Nanobody mutations at the surface of ribosomal protein uL18

The target is bacterial large ribosomal subunit protein uL18: MPSQKVQAKNRRHQRSIGRMHGTVDKPRLVIYRSNTAMYAQLIDDNTGKALAAASDMKMKSGTKMEKAKNVGTDLAKKALEAKITTCVFDRNGLKYHGRVKAVAEGAREGGLKF

The starting nanobody, numbered sequentially along its chain, is: EVQLVESGGGLVKPGGSLRLSCAASYFTVRTNVMAWFRQAPGKEREFVSAILVGGMTLYADSVKGRFTISRDNAKNSLYLQMNSLRAEDTAVYYCAADLGGDDIDSPSSYDVWGQGTLVTVSS

This is the structural model for those sequences.
């Protein structure tokens, strides 16, 4: 049987089963995190390709929250250079707070609409 | 039910190479975060590598430059090429899939696990 934590994560994922589908014109914003970094991608689900991506792996200064916000603004800058102004935000079961929220706010401040 | 099946483990000498495979059933590897973890005897399961939707790859520091994660969408499979193997790489290697996201490098973030394949690096 799956563990309690796996079961809780499955329940959160089930709530998002109708998740957003990204296209080249309105890609899916996905945020990932690891112990050491935040990652954000704009995904075209028809091809499975990232149309834009940013991370804070090489950022040397700032708090984790400041770096996370800069991931969002960097993503938005790359998106606008590629003529992408809107996206659908897929939280993918993540709680919207902390560094996840900071990335999303940075992307909005950088000009992405969602 | 979704399944992951690992293969390709075995005994190899230090400095050698090995390629692990992981076949996925009833879900698509292309659209999910896929990862490799390993567990040495008496130790906690630890992160080895992940590949994100869109193709970005991540590696634990201990394997960076020696291991390469990849996937083959046509075969719905995940791979781990392991080069320059060392005795400390001896472990059971697990393939994992994250159908919903938290921390990429935490075992608790992964929903689906394979049974594991043993890699032994010994003279």
């Amino acid at each position: 049987m799956p563990s309690q934590k796996v079961q809780a994560k499955n329940r959160r994922h089930q709530r998002s089963i109708g998740r957003m589908h990204g296209t080249v014109d309105k890609p899916r914003l996905v945020i990932y995190r690891s112990n050491t970094a935040m990652y954000a991608q704009l995904i075209d689900d028809n091809t499975g390709k990232a149309l834009a991506a940013a991370s804070d792996m090489k950022m040397k200064s700032g708090t984790k929250m400041e770096k996370a916000k800069n991931v969002g603004t960097d993503l938005a800058k790359k998106a606008l250079e590629a003529k992408i102004t809107t996206c659908v935000f897929d939280r993918n079961g993540l709680k919207y707070h902390g560094r996840v929220k900071a990335v999303a706010e940075g992307a909005r401040e950088g000009g992405l609409k969602f | 039910e979704v399944q992951l099946v690992e293969s390709g483990g075995g005994l190899v000498k230090p400095g050698g190479s090995l390629r692990l495979s992981c076949a996925a059933s009833y879900f698509t590897v292309r659209t999910n975060v896929m990862a490799w973890f390993r567990q040495a005897p008496g130790k906690e399961r630890e992160f080895v590598s992940a590949i994100l939707v869109g193709g970005m790859t991540l590696y634990a520091d201990s394997v960076k430059g020696r291991f390469t994660i990849s996937r083959d969408n046509a075969k719905n499979s995940l791979y781990l090429q392991m080069n320059s193997l060392r005795a400390e790489d001896t472990a059971v290697y697990y393939c994992a899939a994250d159908l919903g996201g938290d921390d990429i490098d935490s075992p608790s973030s992964y929903d689906v696990w394979g049974q594991g394949t043993l890699v032994t690096v010994s003279s």

All structures and binding effects here are model predictions, and experiments might show something different.

What happens on changing binder Leu58 to Pro, where the CDR2 leucine rests against target Tyr39? The mutation is predicted to strengthen binding and is carried forward. Proline keeps that contact, while binder Gly54 and Gly55 gain backbone hydrogen bonds to target Gln41, which binder Met56 now also touches. The rigid proline may settle the loop against the target's strand.

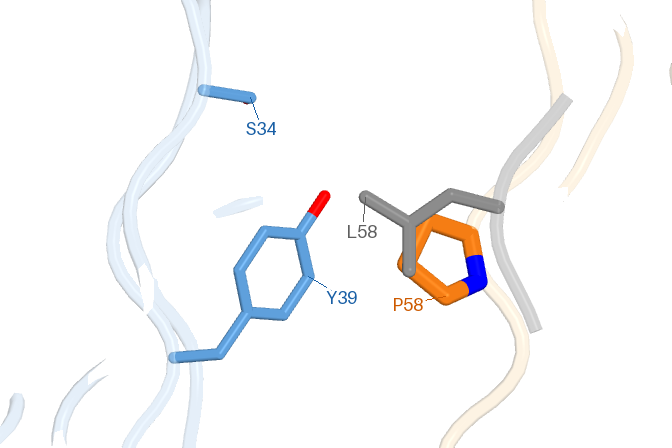
Leu58 to Pro, with the old side chain gray, the new one orange, and target Ser34 and Tyr39 blue. Each close-up shows one of several predicted models, with close polar atoms joined by dashes; the text counts only contacts that most of the models share.

How does Met56 to Ile fare, when this CDR2 methionine spans target Tyr39, Gln41 and Ala53? The modelled interface deteriorates sharply against the best design so far, so methionine stays. Isoleucine reaches only Tyr39, and binder Gly55 loses its bond to Gln41. A shorter, branched side chain probably cannot cover the same surface.

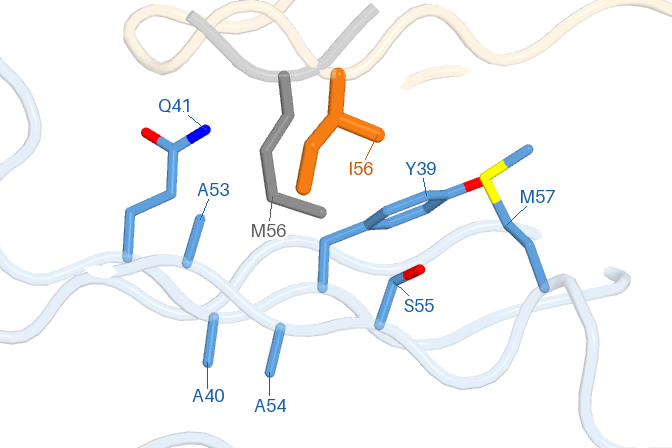
Met56 to Ile beside target Tyr39, Gln41 and Ala53.

What about Ser108 to Val, at a CDR3 position that just grazes target Val6? This is predicted to weaken binding and is dropped. The new valine finds no lasting partner, and the bond from binder Gly55 to target Gln41 disappears. The local contacts do little to explain the loss.

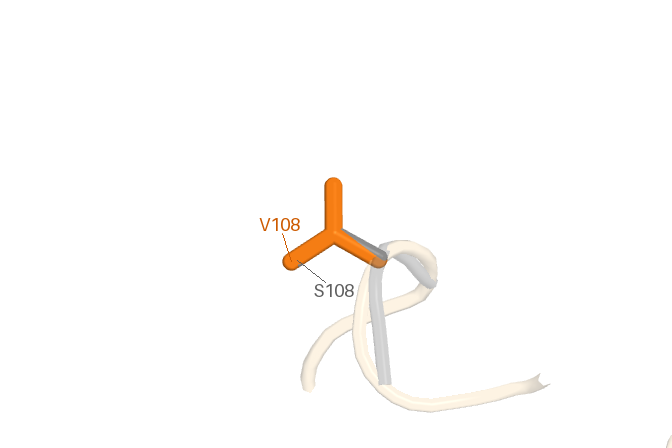
Ser108 to Val, with the old binder laid onto the new pose and no target residue near enough to draw.

Neighbouring binder Ser109 brushes target Lys9, so what follows from Ser109 to Asp? The result is a predicted loss, and serine stays. Aspartate makes no steady contact, and the binder shifts, losing the bond from its Gly55 to target Gln41 and the salt bridge from its Asp102 to target Arg33. Extra negative charge may unsettle an already acidic loop.

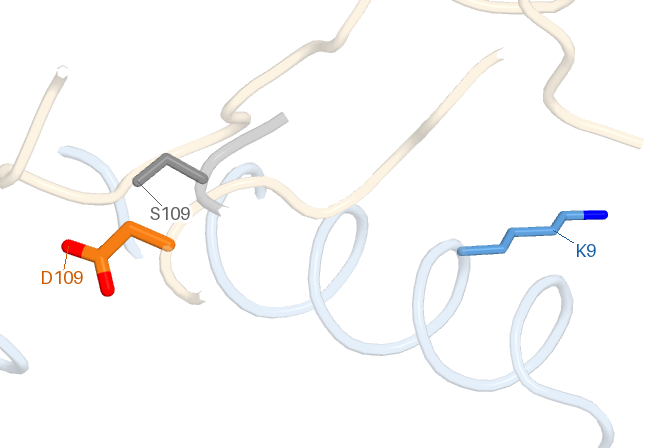
Ser109 to Asp near target Lys9.

What does Asp103 to Lys do in CDR3, where the aspartate forms a salt bridge with target Arg33? The modelled interface improves, making this the best design so far. Despite their like charges, lysine lies against Arg33, and it also touches target Ser34 and hydrogen-bonds to Asn35. The binder shifts and trades several contacts, gaining a salt bridge from its Glu1 to target Lys5. Relieving charge crowding between binder Asp102 and Asp105 may outweigh the lost ion pair.

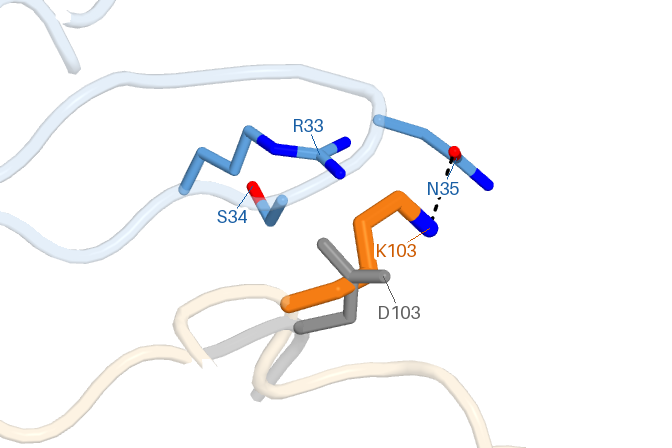
Asp103 to Lys beside target Arg33, Ser34 and Asn35.

Binder Met56 now touches target Tyr39 and Ala53 through Ser55, while binder Ile104 sits among target Tyr32, Ser34 and Tyr39, its backbone bonded to that of Arg33. What comes of combining Met56 to Gln with Ile104 to Tyr? The pair is predicted to be severely damaging and is discarded. The binder can no longer be placed reliably. Polarity at position 56 or bulk at 104 could be responsible, but their effects cannot be separated.

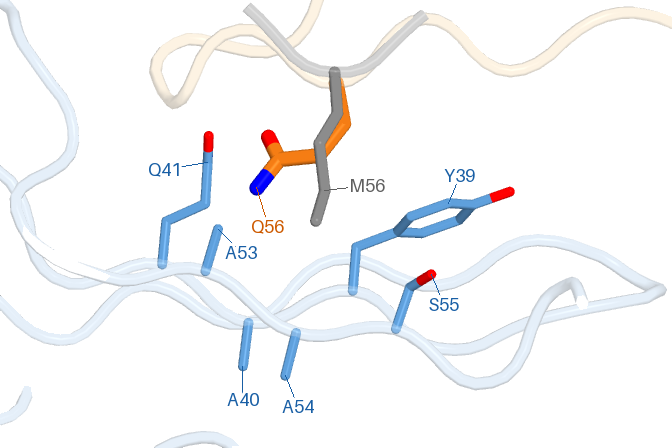
Met56 to Gln, laid onto the earlier pose, near target Tyr39, Gln41 and Ala53 through Ser55.

And Leu52 to Arg with Ile104 to Met, when both original binder residues contact target Tyr32 and Tyr39? A large predicted loss rules this design out, and no dependable binding arrangement emerges. Burying a charge in this aromatic patch may be costly, though the flexible methionine could also contribute.

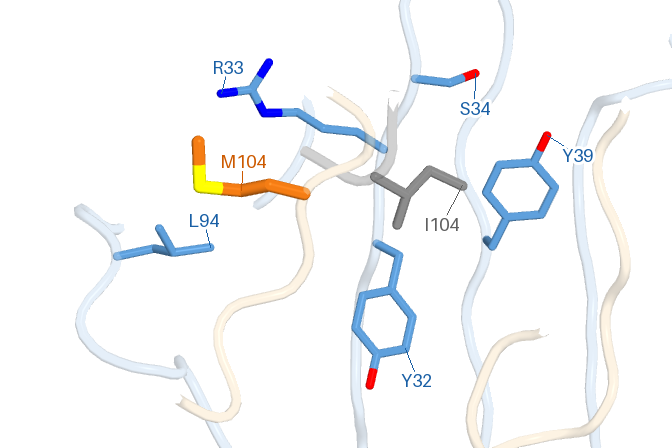
Ile104 to Met, laid onto the earlier pose, near target Tyr32, Arg33 and Tyr39.

What is the effect of Lys103 to Gln, given the binder lysine's contacts with target Arg33, Ser34 and Asn35? The mutation is predicted to be tolerated, with little change, and lysine is retained. Glutamine lies against Arg33 and hydrogen-bonds to it. Since a neutral residue does as well, the earlier gain probably owes more to removing aspartate than to adding positive charge.

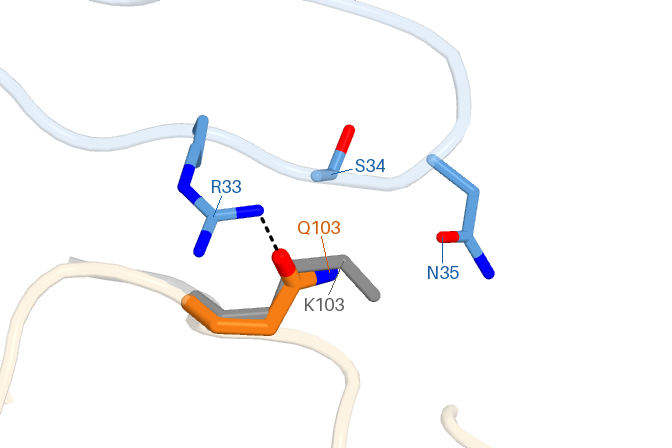
Lys103 to Gln beside target Arg33, Ser34 and Asn35.

Binder Asp105 touches target Ser34 and hydrogen-bonds to the backbone of Asn35. How does Asp105 to Val compare? It is predicted to weaken binding greatly, so aspartate stays. No trustworthy complex is obtained. Valine's side chain cannot accept a hydrogen bond, so it likely removes a polar anchor for CDR3.

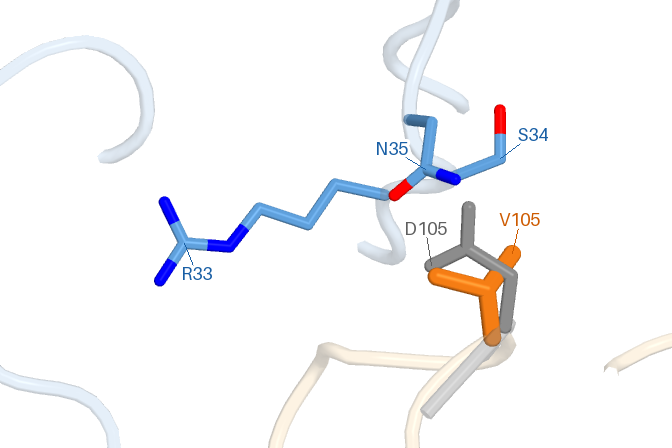
Asp105 to Val with target Arg33, Ser34 and Asn35.

What if Ile104 to Val trims the binder side chain that meets target Tyr32, Ser34 and Tyr39? Predicted binding is about the same, and isoleucine is kept. Valine preserves the Tyr32 contact and the backbone bond to target Arg33, suggesting that these matter more than the extra reach.

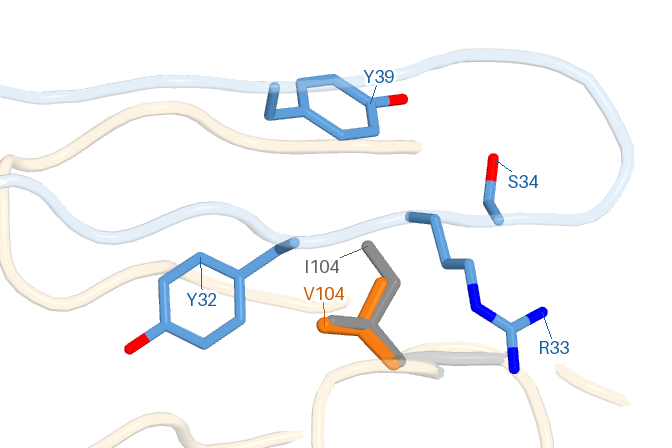
Ile104 to Val among target Tyr32, Arg33, Ser34 and Tyr39.

Binder Val53 leans on target Ile43, and binder Gly100 skims target Arg15. What do Val53 to Pro and Gly100 to Asp do together? The modelled interface deteriorates, and neither is kept. Proline leaves Ile43 for glancing contacts with target Tyr32, Gln41 and Gly48, while aspartate finds no steady partner. Lost hydrophobic contact or reduced backbone freedom might explain it, with neither mutation singled out.

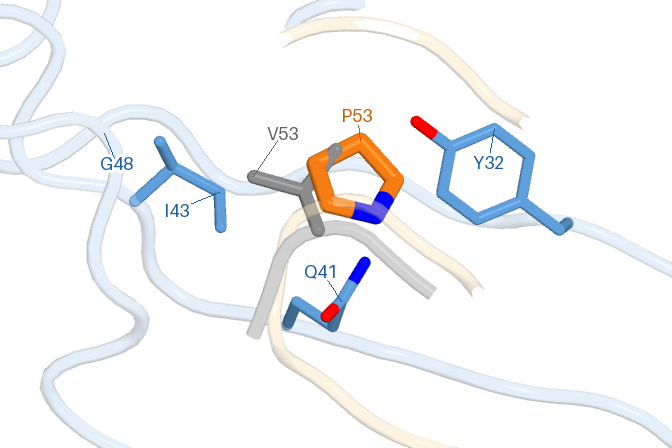
Val53 to Pro near target Tyr32, Gln41, Ile43 and Gly48.

In CDR3, Asp98 forms salt bridges with target Arg12 and Arg15, and binder Leu99 touches target Tyr32. Where do Asp98 to Ser and Leu99 to Phe lead? Together they are predicted to be advantageous, and both enter the best design so far. Serine has no stable contact, but phenylalanine lies along the target helix at Val6, Lys9, Asn10 and His13. Binder Thr31 and Asn32 gain hydrogen bonds to target Gln14 and His13, respectively. This fit against the helix may repay the lost salt bridges, although the credit belongs to the pair.

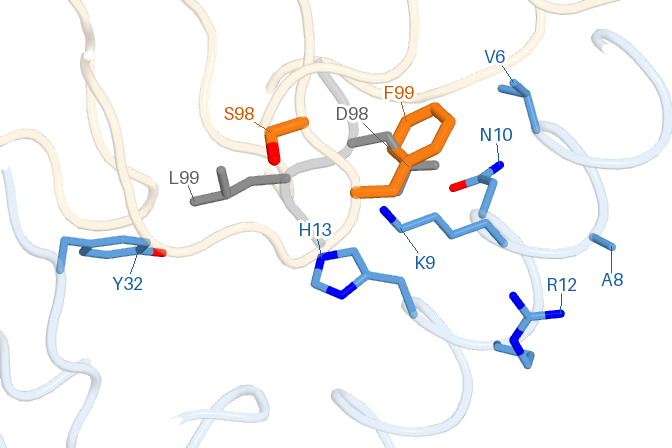
Leu99 to Phe and Asp98 to Ser, with target Val6, Lys9, Asn10, Arg12, His13 and Tyr32.

How does Val53 to Phe play out where the binder's valine meets target Ile43? It brings a predicted loss, so valine remains. Phenylalanine still touches Ile43 but adds no partner, and binder Asp105 loses a hydrogen bond to target Asn35. The larger ring may disturb how the binder sits.

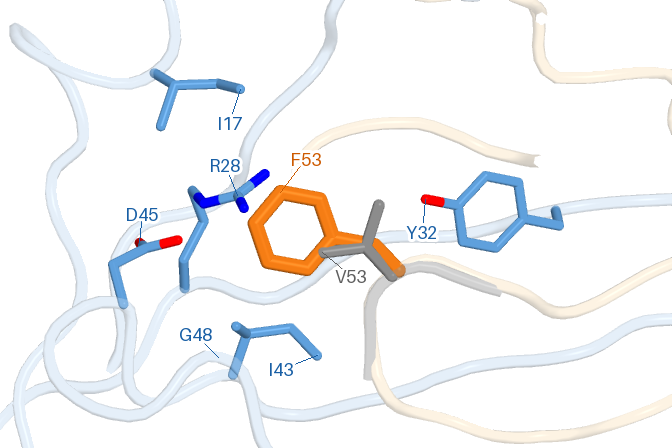
Val53 to Phe near target Ile17, Arg28, Tyr32 and Ile43.

With Ser98 and Phe99 in place, what does Ile104 to Val do at the contact with target Tyr32, Ser34 and Tyr39? The modelled interface again holds about level, and isoleucine stays. Valine keeps Tyr32 and the backbone bond to target Arg33, which again appear sufficient.

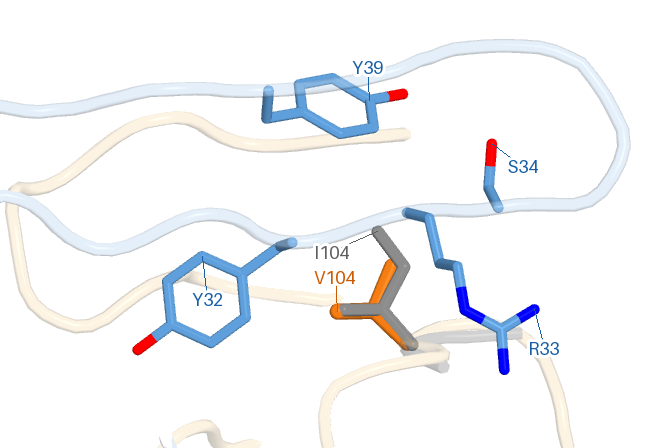
Ile104 to Val beside target Tyr32, Arg33, Ser34 and Tyr39.

What about Tyr26 to Phe in CDR1, where the tyrosine lightly touches target Asn10? Predicted binding hardly changes, and tyrosine is kept. Phenylalanine makes the same faint contact, so the hydroxyl seems to contribute little.

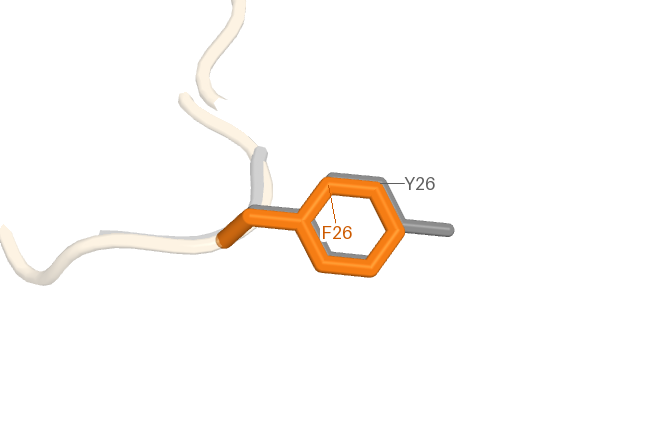
Tyr26 to Phe, with no target residue near enough to draw.

Binder Asp105 touches target Ser34 and hydrogen-bonds to Asn35, while binder Asp111 forms a salt bridge with target Lys9. What results from Asp105 to Thr plus Asp111 to Leu? The combination is predicted to be highly damaging and is rejected. The binder's placement becomes uncertain. Losing Asp105 could suffice, as the earlier valine suggests, but removing the salt bridge may also matter.

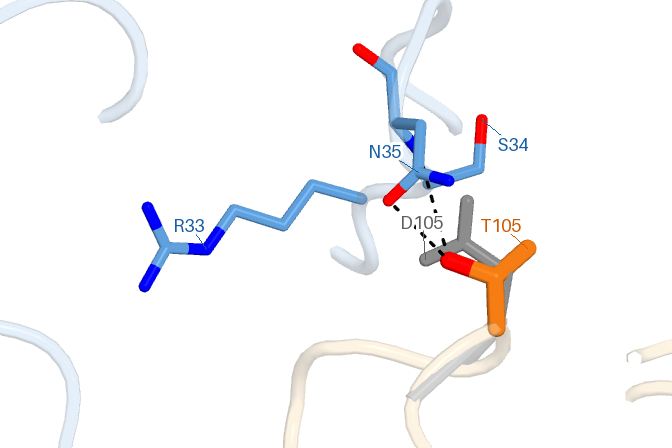
Asp105 to Thr with target Arg33, Ser34 and Asn35.

Binder Asp102 touches target Leu94 and holds Arg33 through a salt bridge and a backbone hydrogen bond. How does Asp102 to Tyr fare? It is predicted to be tolerated without a gain, so aspartate stays. Tyrosine keeps the backbone bond and both partners and adds target Gly93, while binder Lys103 loses its contacts with target Ser34 and Asn35. The broader ring contact may offset the lost polar interactions.

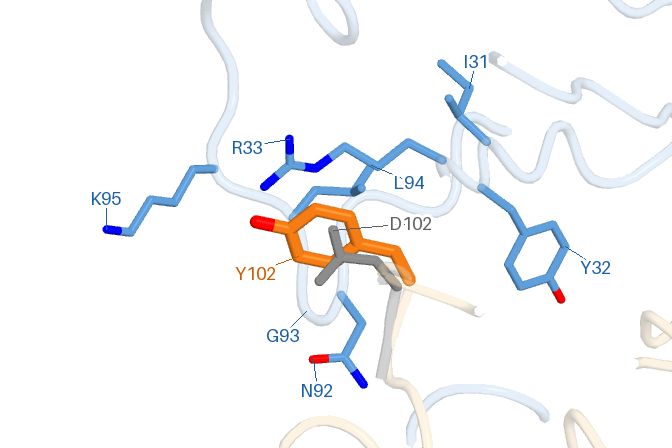
Asp102 to Tyr near target Arg33, Gly93 and Leu94.

The best design overall, a large predicted gain over the start, carries Pro58, Ser98, Phe99 and Lys103: EVQLVESGGGLVKPGGSLRLSCAASYFTVRTNVMAWFRQAPGKEREFVSAILVGGMTPYADSVKGRFTISRDNAKNSLYLQMNSLRAEDTAVYYCAASFGGDKIDSPSSYDVWGQGTLVTVSS

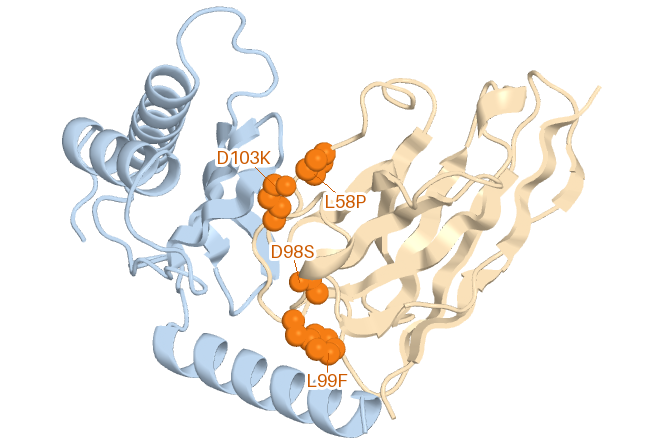
The final complex, with the target pale blue, the binder pale orange, and side chains that differ from the start as orange spheres.

The predictions favor a binder that covers target Tyr32, Tyr39 and Ile43 with well-sized hydrophobic side chains: Leu52, compact Val53, long and unbranched Met56, Pro58, and isoleucine or valine at 104. Backbone hydrogen bonds support this patch, from CDR2 to target Gln41 and from binder positions 102 and 104 to target Arg33. Binder Asp105 appears to be a key anchor at target Asn35. Against the target helix, the favored binder has Phe99 together with Ser98 and keeps Asp111 paired with target Lys9.

Binder position 103 is predicted to suit lysine or glutamine better than aspartate, while 102 accepts aspartate or tyrosine. The predictions argue against replacing Asp105, putting isoleucine at 56 or an aromatic ring at 53, and introducing valine at 108 or aspartate at 109. They also disfavor pairing a polar or charged replacement at 52 or 56 with a longer side chain at 104.